# Designing a minibinder against CDC16: worked problems in interface chemistry

The target is cell division cycle protein 16 homolog isoform X2, from Bilateria; the chain used here may be one domain of it. CDC16 is a subunit of the anaphase-promoting complex, which drives cells through mitosis.

Target sequence: MFQVTVDKWEPLLNNLGHVCRKLKKYAEALDYHRQALVLIPQNASTYSAIGYIHSLMGNFENAVDYFHTALGLRRDDTFSVTMLGHCIEMYIGDSEAYIGNLK

The binder is an 80-residue minibinder with three helices.

Starting binder sequence: MSSKSERISARRERLSRLKKEVLKASERLARLMGGDGYSSPEGFIASDDVPEEEEEAAEKLGKLFKEVLEEEAKIAELEQ

Co-folded model of the target and the binder:
């Protein structure tokens, strides 16, 4: 199953996702990266890309989940480590602000 | 009126051409993006700036890839 299609189509889908993210078309970007995951479900970089898009959208809980998954697949992913820490801080901050507003 | 087998064969030929076009468009987009700069986590440090040529290449690739998926679906439907 070294299908030429899988080896070449997964990178093109991720590249489409990256361009869409840069254009701020986040829904389309997520859709392309998800299609890449159908082809190669264990690509840590794809989970990192999805996590990053969620962080740009302010979806820090989702971002934490995706970066954590990426680190489970590739532990020396320094980008995901850095972004995971940042998103946790933002998520905790949002939770604390929400609880404060309830007061 | 073409037979079912002839219609499937024609669609498979079109699918083959579309796949080649997809791969060519993919290579062009990769070159415009600066080679393989988006394959690593560090490649996510993005500029908000997307050159017009890069945006056009991505749109073309996306359309071609969608056509491949649609053609595959039509062939699968005919082969039922």
């Amino acid at each position: 199953m070294f299908q030429v299609t899988v080896d070449k189509w997964e990178p093109l889908l991720n590249n489409l996702g990256h361009v869409c993210r840069k254009l701020k078309k986040y829904a389309e970007a997520l859709d392309y990266h998800r299609q890449a995951l159908v082809l190669i479900p264990q690509n840590a970089s794809t989970y990192s890309a999805i996590g990053y898009i969620h962080s740009l959208m302010g979806n820090f809980e989702n971002a934490v989940d995706y970066f954590h998954t990426a680190l489970g697949l590739r532990r020396d992913d320094t980008f995901s480590v850095t972004m995971l820490g940042h998103c946790i801080e933002m998520y905790i901050g949002d939770s604390e602000a929400y609880i404060g507003n309830l007061k | 009126m073409s037979s079912k087998s002839e219609r499937i064969s024609a669609r498979r030929e079109r699918l083959s051409r579309l796949k080649k076009e997809v791969l060519k468009a993919s290579e062009r987009l990769a070159r415009l993006m600066g080679g393989d700069g988006y394959s690593s986590p560090e490649g996510f440090i993005a500029s908000d700036d997307v050159p017009e040529e890069e945006e056009e290449a991505a749109e073309k690739l996306g359309k071609l890839f969608k056509e491949v998926l649609e053609e595959e679906a039509k062939i699968a439907e005919l082969e039922q």

The site on the target is almost entirely helical. Trp9, Leu12, Leu13 and Leu16 give it a greasy stretch, Lys8, Arg21 and Lys22 add positive charge, and Ala49, Tyr52 and Phe79 form a second nonpolar patch. In the starting model, binder helix 1 lies along target Trp9, Leu12, Asn15 and Val19. Binder helix 3 covers the same stretch through Leu61, Phe65 and Val68, while Phe44 on helix 2 reaches the second patch.

Structures and outcomes alike are computed, not measured: a model judges each predicted interface, and whether any design really binds is unknown. Each candidate below is compared with the best design so far.

## Ser39→Phe + Val68→Ala

What happens when loop residue Ser39 becomes a large aromatic and Val68, on helix 3, is trimmed?

Prediction: The pair is disfavored by the calculation, so the starting design stays the best so far. Ser39 only grazes target Ser45, whereas Phe39 lies against target His18 and Ala49. At the other end, Val68 covers target Trp9 and Ala68 has no lasting contact. A likely reason is the lost nonpolar cover on Trp9, though the two mutations are not separated.

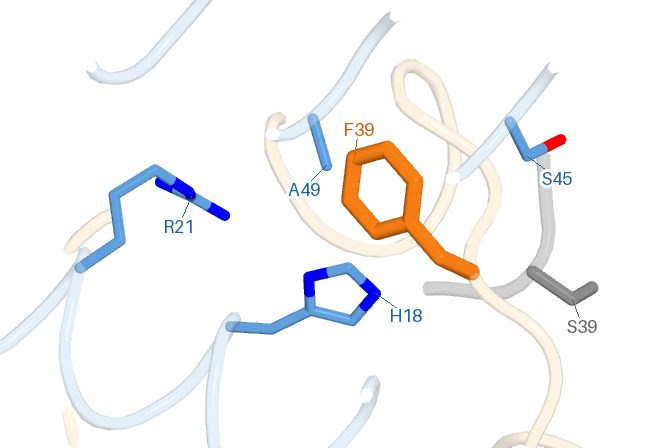
Ser39→Phe in close-up, with the old side chain gray, the new one orange, and target residues His18, Arg21, Ser45 and Ala49 blue. Here and below, any dashes link polar atoms that lie close in one sampled model; the text goes by what most predictions agree on, which may be fewer bonds.

## Ser39→Ala + Glu54→Phe + Leu61→Trp + Glu72→Thr

Can the binder take one loop mutation and three on helix 3 at once?

Prediction: This candidate is strongly disfavored by the calculation, and the best design so far is unchanged. The model no longer places the binder reliably, so there are no new contacts to compare. At stake are Glu54, which pairs with target Lys22 and touches Val19, and Leu61, which sits on target Leu12 and Leu16. Ser39 and Glu72 contribute little. Losing the negative charge opposite Lys22 may hurt, but the blame cannot be divided.

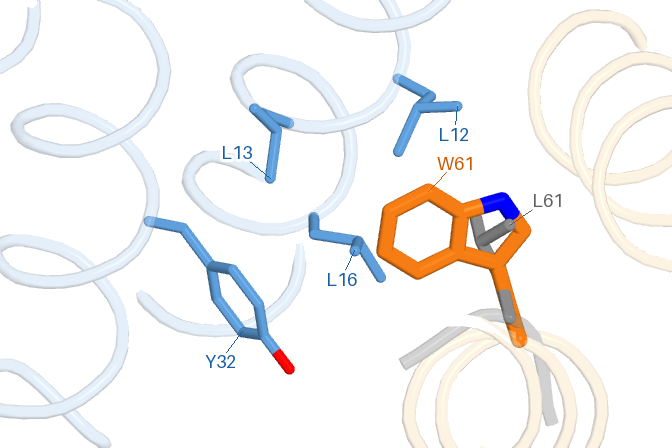
Leu61→Trp, with the variant laid onto the earlier design's pose, near target Leu12, Leu13, Leu16 and Tyr32.

## Lys19→Ala + Phe65→Gly

What if two side chains that meet target Trp9 are cut back together?

Prediction: The calculation disfavors this heavily, and the candidate is dropped. Lys19, on helix 1, rests on Trp9; Phe65, on helix 3, covers Trp9, Leu12 and Leu13. With both shortened, no dependable pose remains. The inference is that this greasy surface needs a substantial side chain over it, and glycine offers none.

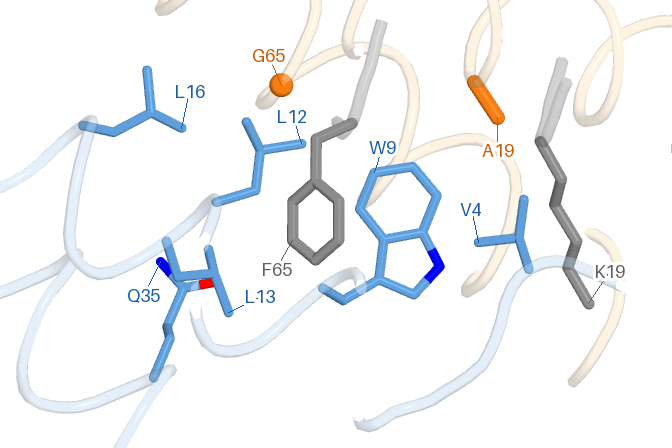
Phe65→Gly and Lys19→Ala beside target Val4, Trp9, Leu12, Leu13, Leu16 and Gln35.

## Leu61→Ala + Phe65→Ile

Do smaller nonpolar residues on helix 3 serve as well as the originals?

Prediction: The calculation is indifferent, and the best design so far is kept. Ala61 holds target Leu12 but gives up Leu16, which binder Leu29 now touches instead. Ile65 stays on Trp9 and Leu12 but leaves Leu13, and Lys19 loses its contact with Trp9. Both replacements remain nonpolar, which may be why the cost is small.

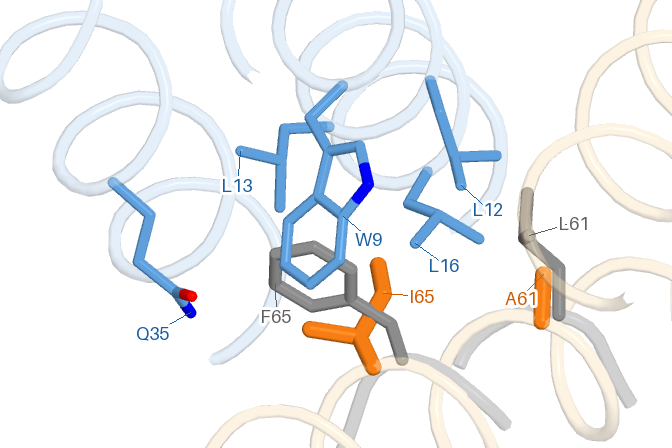
Phe65→Ile and Leu61→Ala near target Trp9, Leu12, Leu13, Leu16 and Gln35.

## Ala30→Thr + Gly43→Asp + Ser47→Tyr + Val50→Trp

How does the binder respond to four larger side chains, on helix 1, helix 2 and the following loop?

Prediction: It is strongly disfavored by the calculation, and nothing is carried forward. Before the change, Ala30, Gly43 and Ser47 only brush target Asn15, Arg21 and Lys22 respectively, while Val50 sits firmly on Lys22 and Leu23. Afterwards the binder has no reliable placement. Crowding by the added bulk is a plausible cause, but no single mutation is isolated.

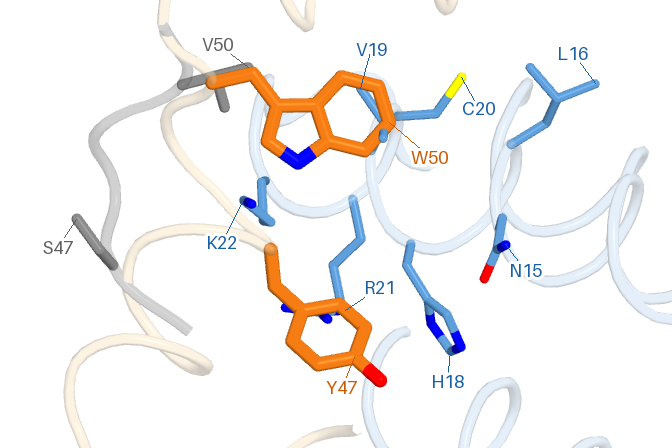
Val50→Trp and Ser47→Tyr, with the variant laid onto the earlier design's pose, near target Asn15, Leu16, His18, Val19, Cys20, Arg21 and Lys22.

## Leu23→Glu + Phe65→Tyr

What does polarity do at one position on helix 1 and one on helix 3?

Prediction: The pair is favored by the calculation and becomes the best design so far. Leu23 lies on target Lys8, while Glu23 makes only slight contact there. Phe65 covers target Trp9, Leu12 and Leu13; Tyr65 keeps Trp9 and Leu13 and gains a hydrogen bond to Gln35. The likely benefit is that tyrosine keeps the aromatic ring while adding a polar group, though Glu23 may also contribute.

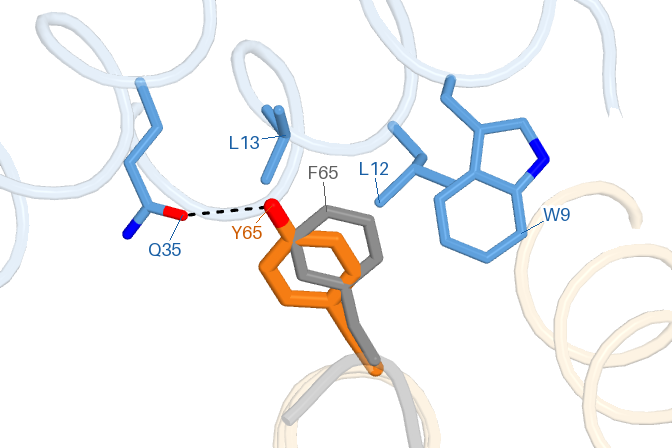
Phe65→Tyr near target Trp9, Leu12, Leu13 and Gln35.

## Ser16→Phe + Glu23→Gln + Glu54→Tyr + Tyr65→Ile

Can the new Glu23 and Tyr65 be replaced while Ser16 and Glu54 also change?

Prediction: The calculation comes down hard against this candidate, and Glu23 and Tyr65 stay. Ser16 has no lasting contact to lose, but Glu54 pairs with target Lys22, and Tyr65 bonds to Gln35 while covering Trp9 and Leu13. No trustworthy pose survives. Since isoleucine at 65 is tolerated in an earlier combination, it is not an obvious sole culprit; removing two negative charges near target lysines may matter.

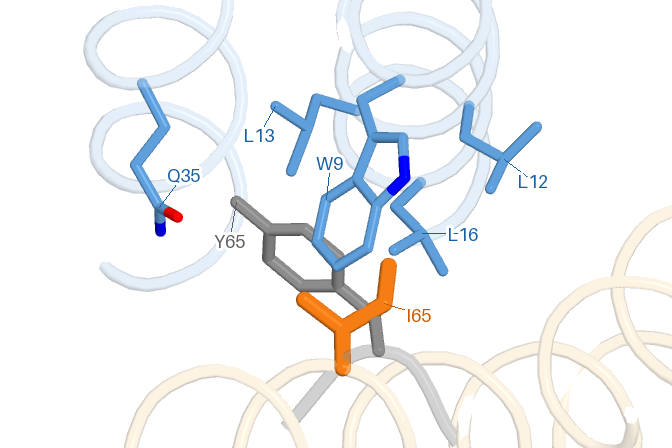
Tyr65→Ile near target Trp9, Leu12, Leu13, Leu16 and Gln35.

## Val22→Leu + Glu23→Met

Does more nonpolar surface on helix 1 help beside target Trp9 and Lys8?

Prediction: As a pair, these mutations are disfavored by the calculation, so Val22 and Glu23 remain. Yet the contacts grow: Leu22 keeps Trp9 and adds Leu12, and Met23 settles onto Lys8, which Glu23 barely reaches. Contact alone therefore does not explain the result. One inference is that losing a negative charge near positive Lys8 costs more than methionine's packing returns.

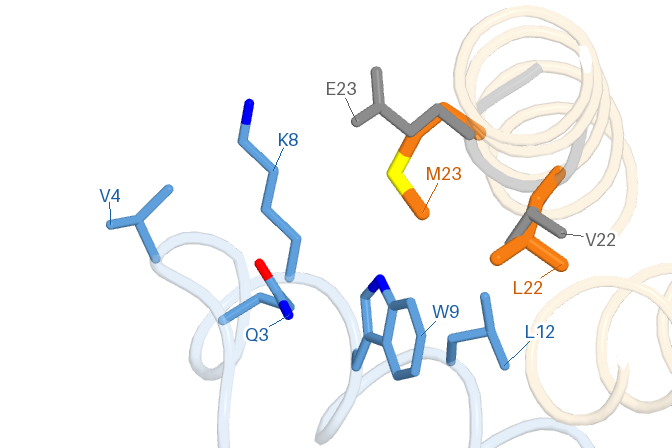
Glu23→Met and Val22→Leu near target Gln3, Val4, Lys8, Trp9 and Leu12.

## Ser16→Ala + Pro41→Glu + Gly62→Leu + Tyr65→Asp

What if position 65 carries a charge while three other sites change?

Prediction: This is strongly disfavored by the calculation, and the best design so far stands. Ser16 and Pro41 have no lasting contacts, and Gly62 just grazes target Leu16 and Tyr32. Tyr65 is the major contact, covering Trp9 and Leu13 and bonding to Gln35. The binder's placement becomes unreliable. A charged aspartate suits this nonpolar surroundings poorly, a probable but unisolated cause.

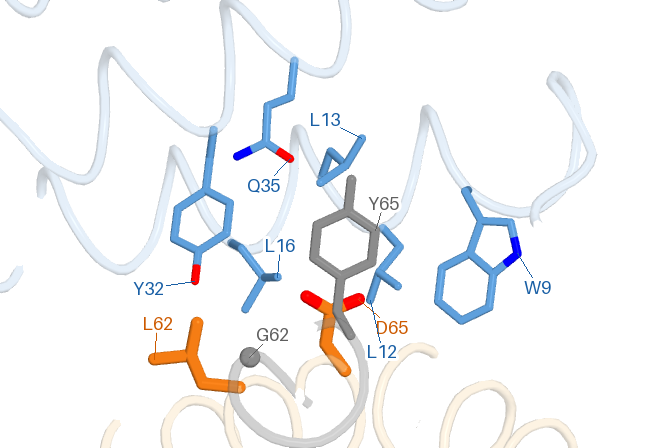
Tyr65→Asp and Gly62→Leu near target Trp9, Leu12, Leu13, Leu16, Tyr32 and Gln35.

## Val22→Leu + Pro41→Val + Phe44→Gln + Ile45→Ala

Can helix 2 be rebuilt while leucine returns at position 22?

Prediction: The combination is favored by the calculation and becomes the best design so far. Pro41 has no steady contact, but Val41 meets target His18, Ser48, Ala49, Tyr52 and Phe79. Phe44 touches only Phe79; Gln44 turns to His18 and Lys22, with a hydrogen bond to Lys22. Ala45 gains Tyr52 and Phe79, and Leu22 adds Leu12 to Trp9. Elsewhere, Glu23 now rests on Lys8, Tyr38 on Pro11, and Ser39 bonds to Asn15. The inference is that nonpolar Val41 and polar Gln44 each suit their new neighbors, but credit belongs to the set.

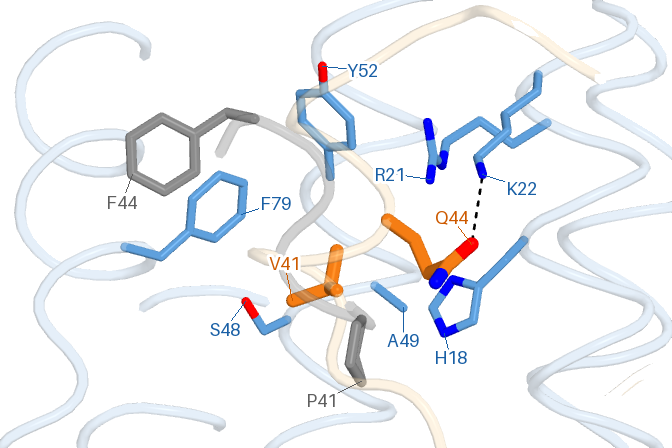
Phe44→Gln and Pro41→Val, with the old binder laid onto the new pose, near target His18, Arg21, Lys22, Ser48, Ala49, Tyr52 and Phe79.

## Ser39→Val + Ser47→Thr

Is the hydroxyl of Ser39 essential in this loop?

Prediction: The calculation sees no real difference, and both serines are kept. Ser39 bonds to target Asn15, and its backbone bonds to His18; Val39 packs against those same two residues instead. Thr47, like Ser47, only brushes Lys22. Val41 loses Tyr52 and Gln44 loses its packing on Lys22. New nonpolar contact may offset the lost hydrogen bonds.

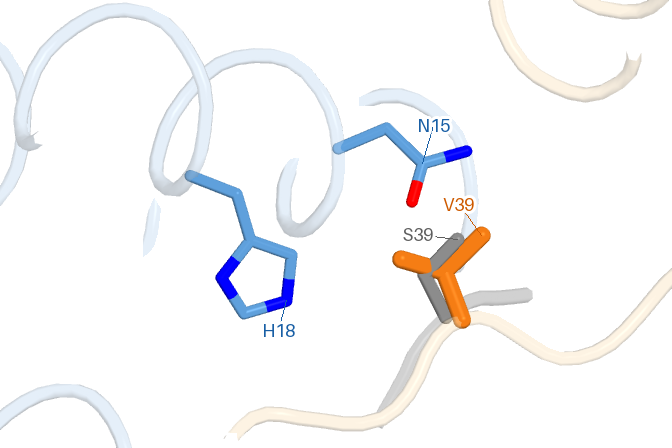
Ser39→Val near target Asn15 and His18.

## Leu29→Tyr + Tyr38→His + Glu54→Tyr + Ala58→Tyr

What do three new tyrosines and a histidine do to the fit?

Prediction: They are strongly disfavored by the calculation, and the candidate is set aside. The binder shifts. Tyr29 loses Leu29's hold on target Asn15, and His38 gives up Pro11 and the bond to Asn43 for a faint touch on Asn15. Tyr54 trades the charge pair with Lys22 for packing on Val19, Lys22 and Leu23. Tyr58 leaves Val19 for Cys20, Leu23, Lys25 and Glu28, bonding to Glu28. Ser26, Val41 and Gln44 also lose contacts. The added bulk probably forces the shift, so new contacts come at the expense of old ones.

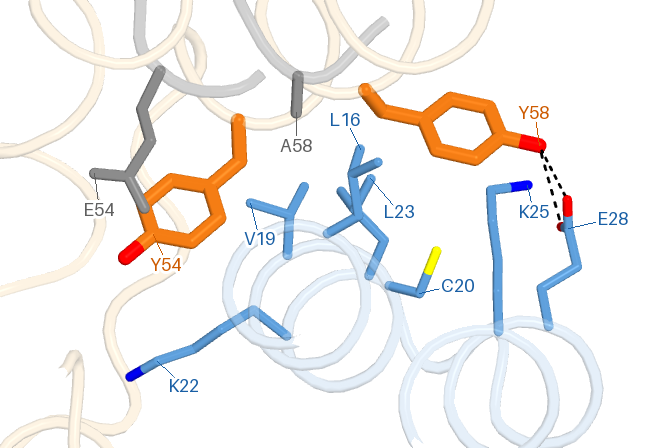
Ala58→Tyr and Glu54→Tyr near target Leu16, Val19, Cys20, Lys22, Leu23, Lys25 and Glu28.

## Leu29→Asn + Met33→Pro

Can the end of helix 1 accept a polar residue and a proline?

Prediction: The calculation rejects the pair by a wide margin, and Leu29 and Met33 stay. Leu29 rests on target Asn15, and Met33 on Asn15, His18 and Val19. The altered binder has no dependable pose. Proline tends to disrupt helices, a likely contributor here, though Asn29 changes at the same time.

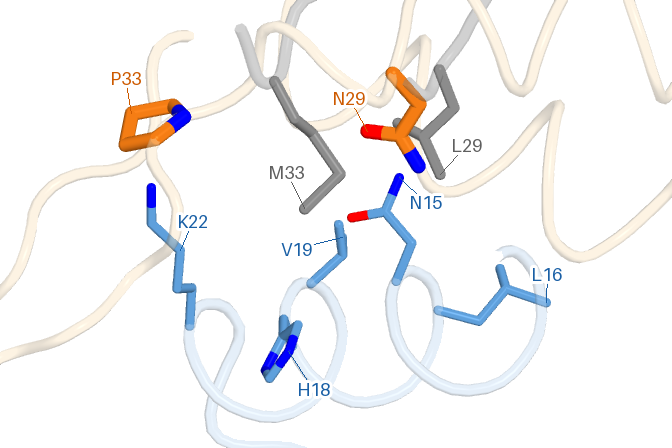
Leu29→Asn and Met33→Pro near target Asn15, Leu16, His18, Val19 and Lys22.

## Leu22→Phe + Glu72→Gln

Does an aromatic ring at position 22 improve on leucine?

Prediction: The pair is disfavored by the calculation, and Leu22 is retained. Phe22 touches the same target residues, Trp9 and Leu12, and Glu23 even gains a hydrogen bond to Trp9. Gln72 loses only Glu72's faint touch on Trp9. These contacts do not explain the drop.

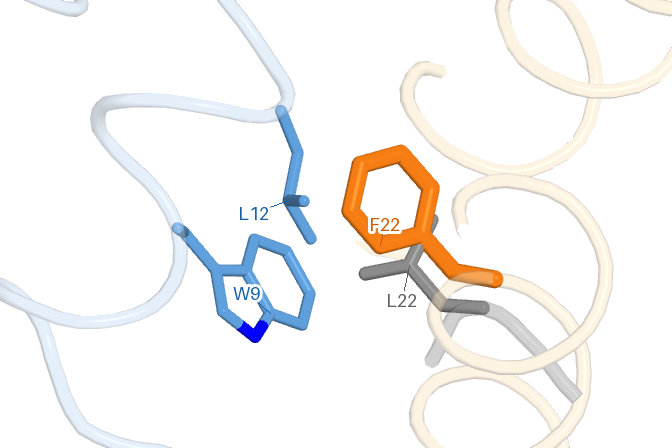
Leu22→Phe near target Trp9 and Leu12.

## Ala30→Lys + Ala58→Tyr

Is a tyrosine at 58 acceptable with fewer accompanying changes?

Prediction: The calculation calls it level, and the best design so far is not replaced. Lys30 brushes target Asn15 just as Ala30 does. Tyr58 keeps Val19 and adds Leu16, Cys20 and Leu23, but Ser39 loses its hydrogen bond to Asn15. The gain and the loss may roughly cancel.

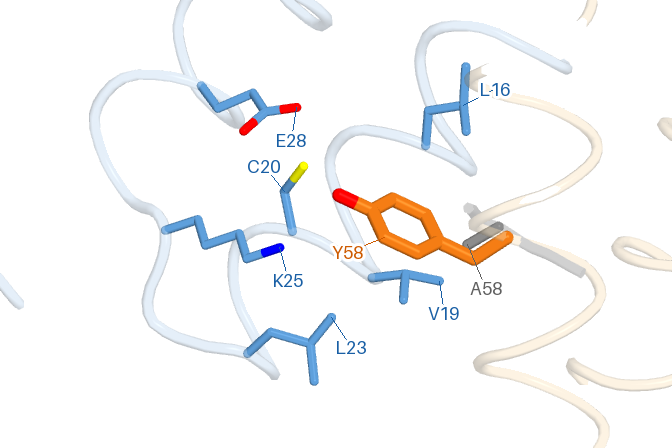
Ala58→Tyr near target Leu16, Val19, Cys20, Leu23, Lys25 and Glu28.

## Leu61→Phe + Glu72→Ala

Does a bigger nonpolar side chain at 61 cover the greasy stretch better?

Prediction: The candidate is strongly disfavored by the calculation, so Leu61 and Glu72 remain. Phe61 keeps target Leu12 and Leu16 and adds Trp9. Around it, however, Leu22 and Ser26 lose Leu12, and Leu29 loses Asn15; Ala72 also gives up a faint touch on Trp9. The larger ring probably displaces its neighbors, though Ala72 may share the blame.

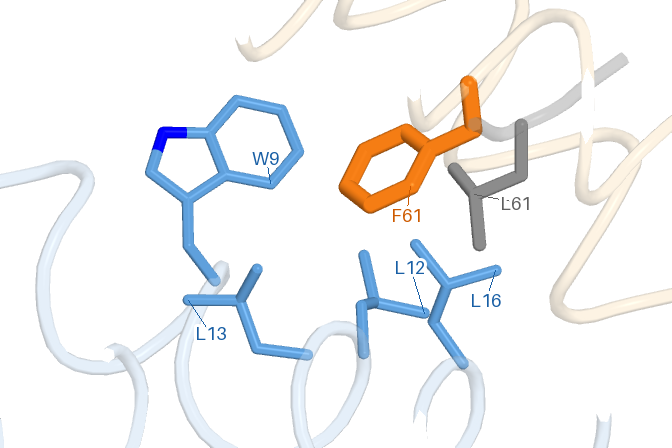
Leu61→Phe near target Trp9, Leu12, Leu13 and Leu16.

## The overall best design

The design with Leu22, Glu23, Val41, Gln44, Ala45 and Tyr65 is the overall best, and the calculation favors it over the start. Its predicted pose is confident, and Glu23 forms a salt bridge with target Lys8.

Final binder sequence: MSSKSERISARRERLSRLKKELEKASERLARLMGGDGYSSVEGQAASDDVPEEEEEAAEKLGKLYKEVLEEEAKIAELEQ

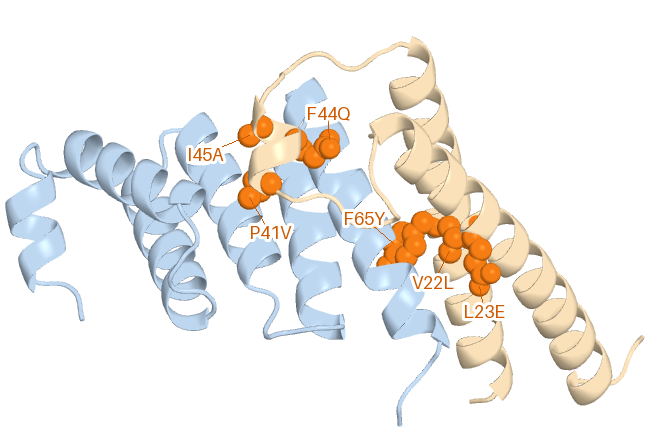
The whole final complex, with the target pale blue, the binder pale orange, and the side chains that differ from the start shown as orange spheres.

## What this target wants from a binder

The predictions favor a nonpolar core over target Trp9, Leu12, Leu13 and Leu16, built from binder Leu22, Leu61 and Tyr65. Position 65 does best with an aromatic ring that also reaches Gln35; isoleucine has mixed results, and glycine and aspartate appear only in candidates that fail badly. At 61, leucine is the safe size: alanine is tolerated in one pair, while phenylalanine and tryptophan occur in heavy losses.

Near the target's lysines, negative charge looks useful. Glu23 faces Lys8 and Glu54 faces Lys22, and every candidate that replaces either one falls behind, always alongside other mutations. On helix 2, a compact nonpolar Val41 and Ala45 suit the patch around Tyr52 and Phe79, while polar Gln44 suits Lys22.

Leu29 and Met33 are best left nonpolar, with no proline in that helix. Positions 39 and 58 are more forgiving, since Val39 and Tyr58 each appear in a neutral pair. Above all, the predictions warn against judging a mutation by its own new contacts: added bulk can gain a neighbor and still cost the interface more elsewhere.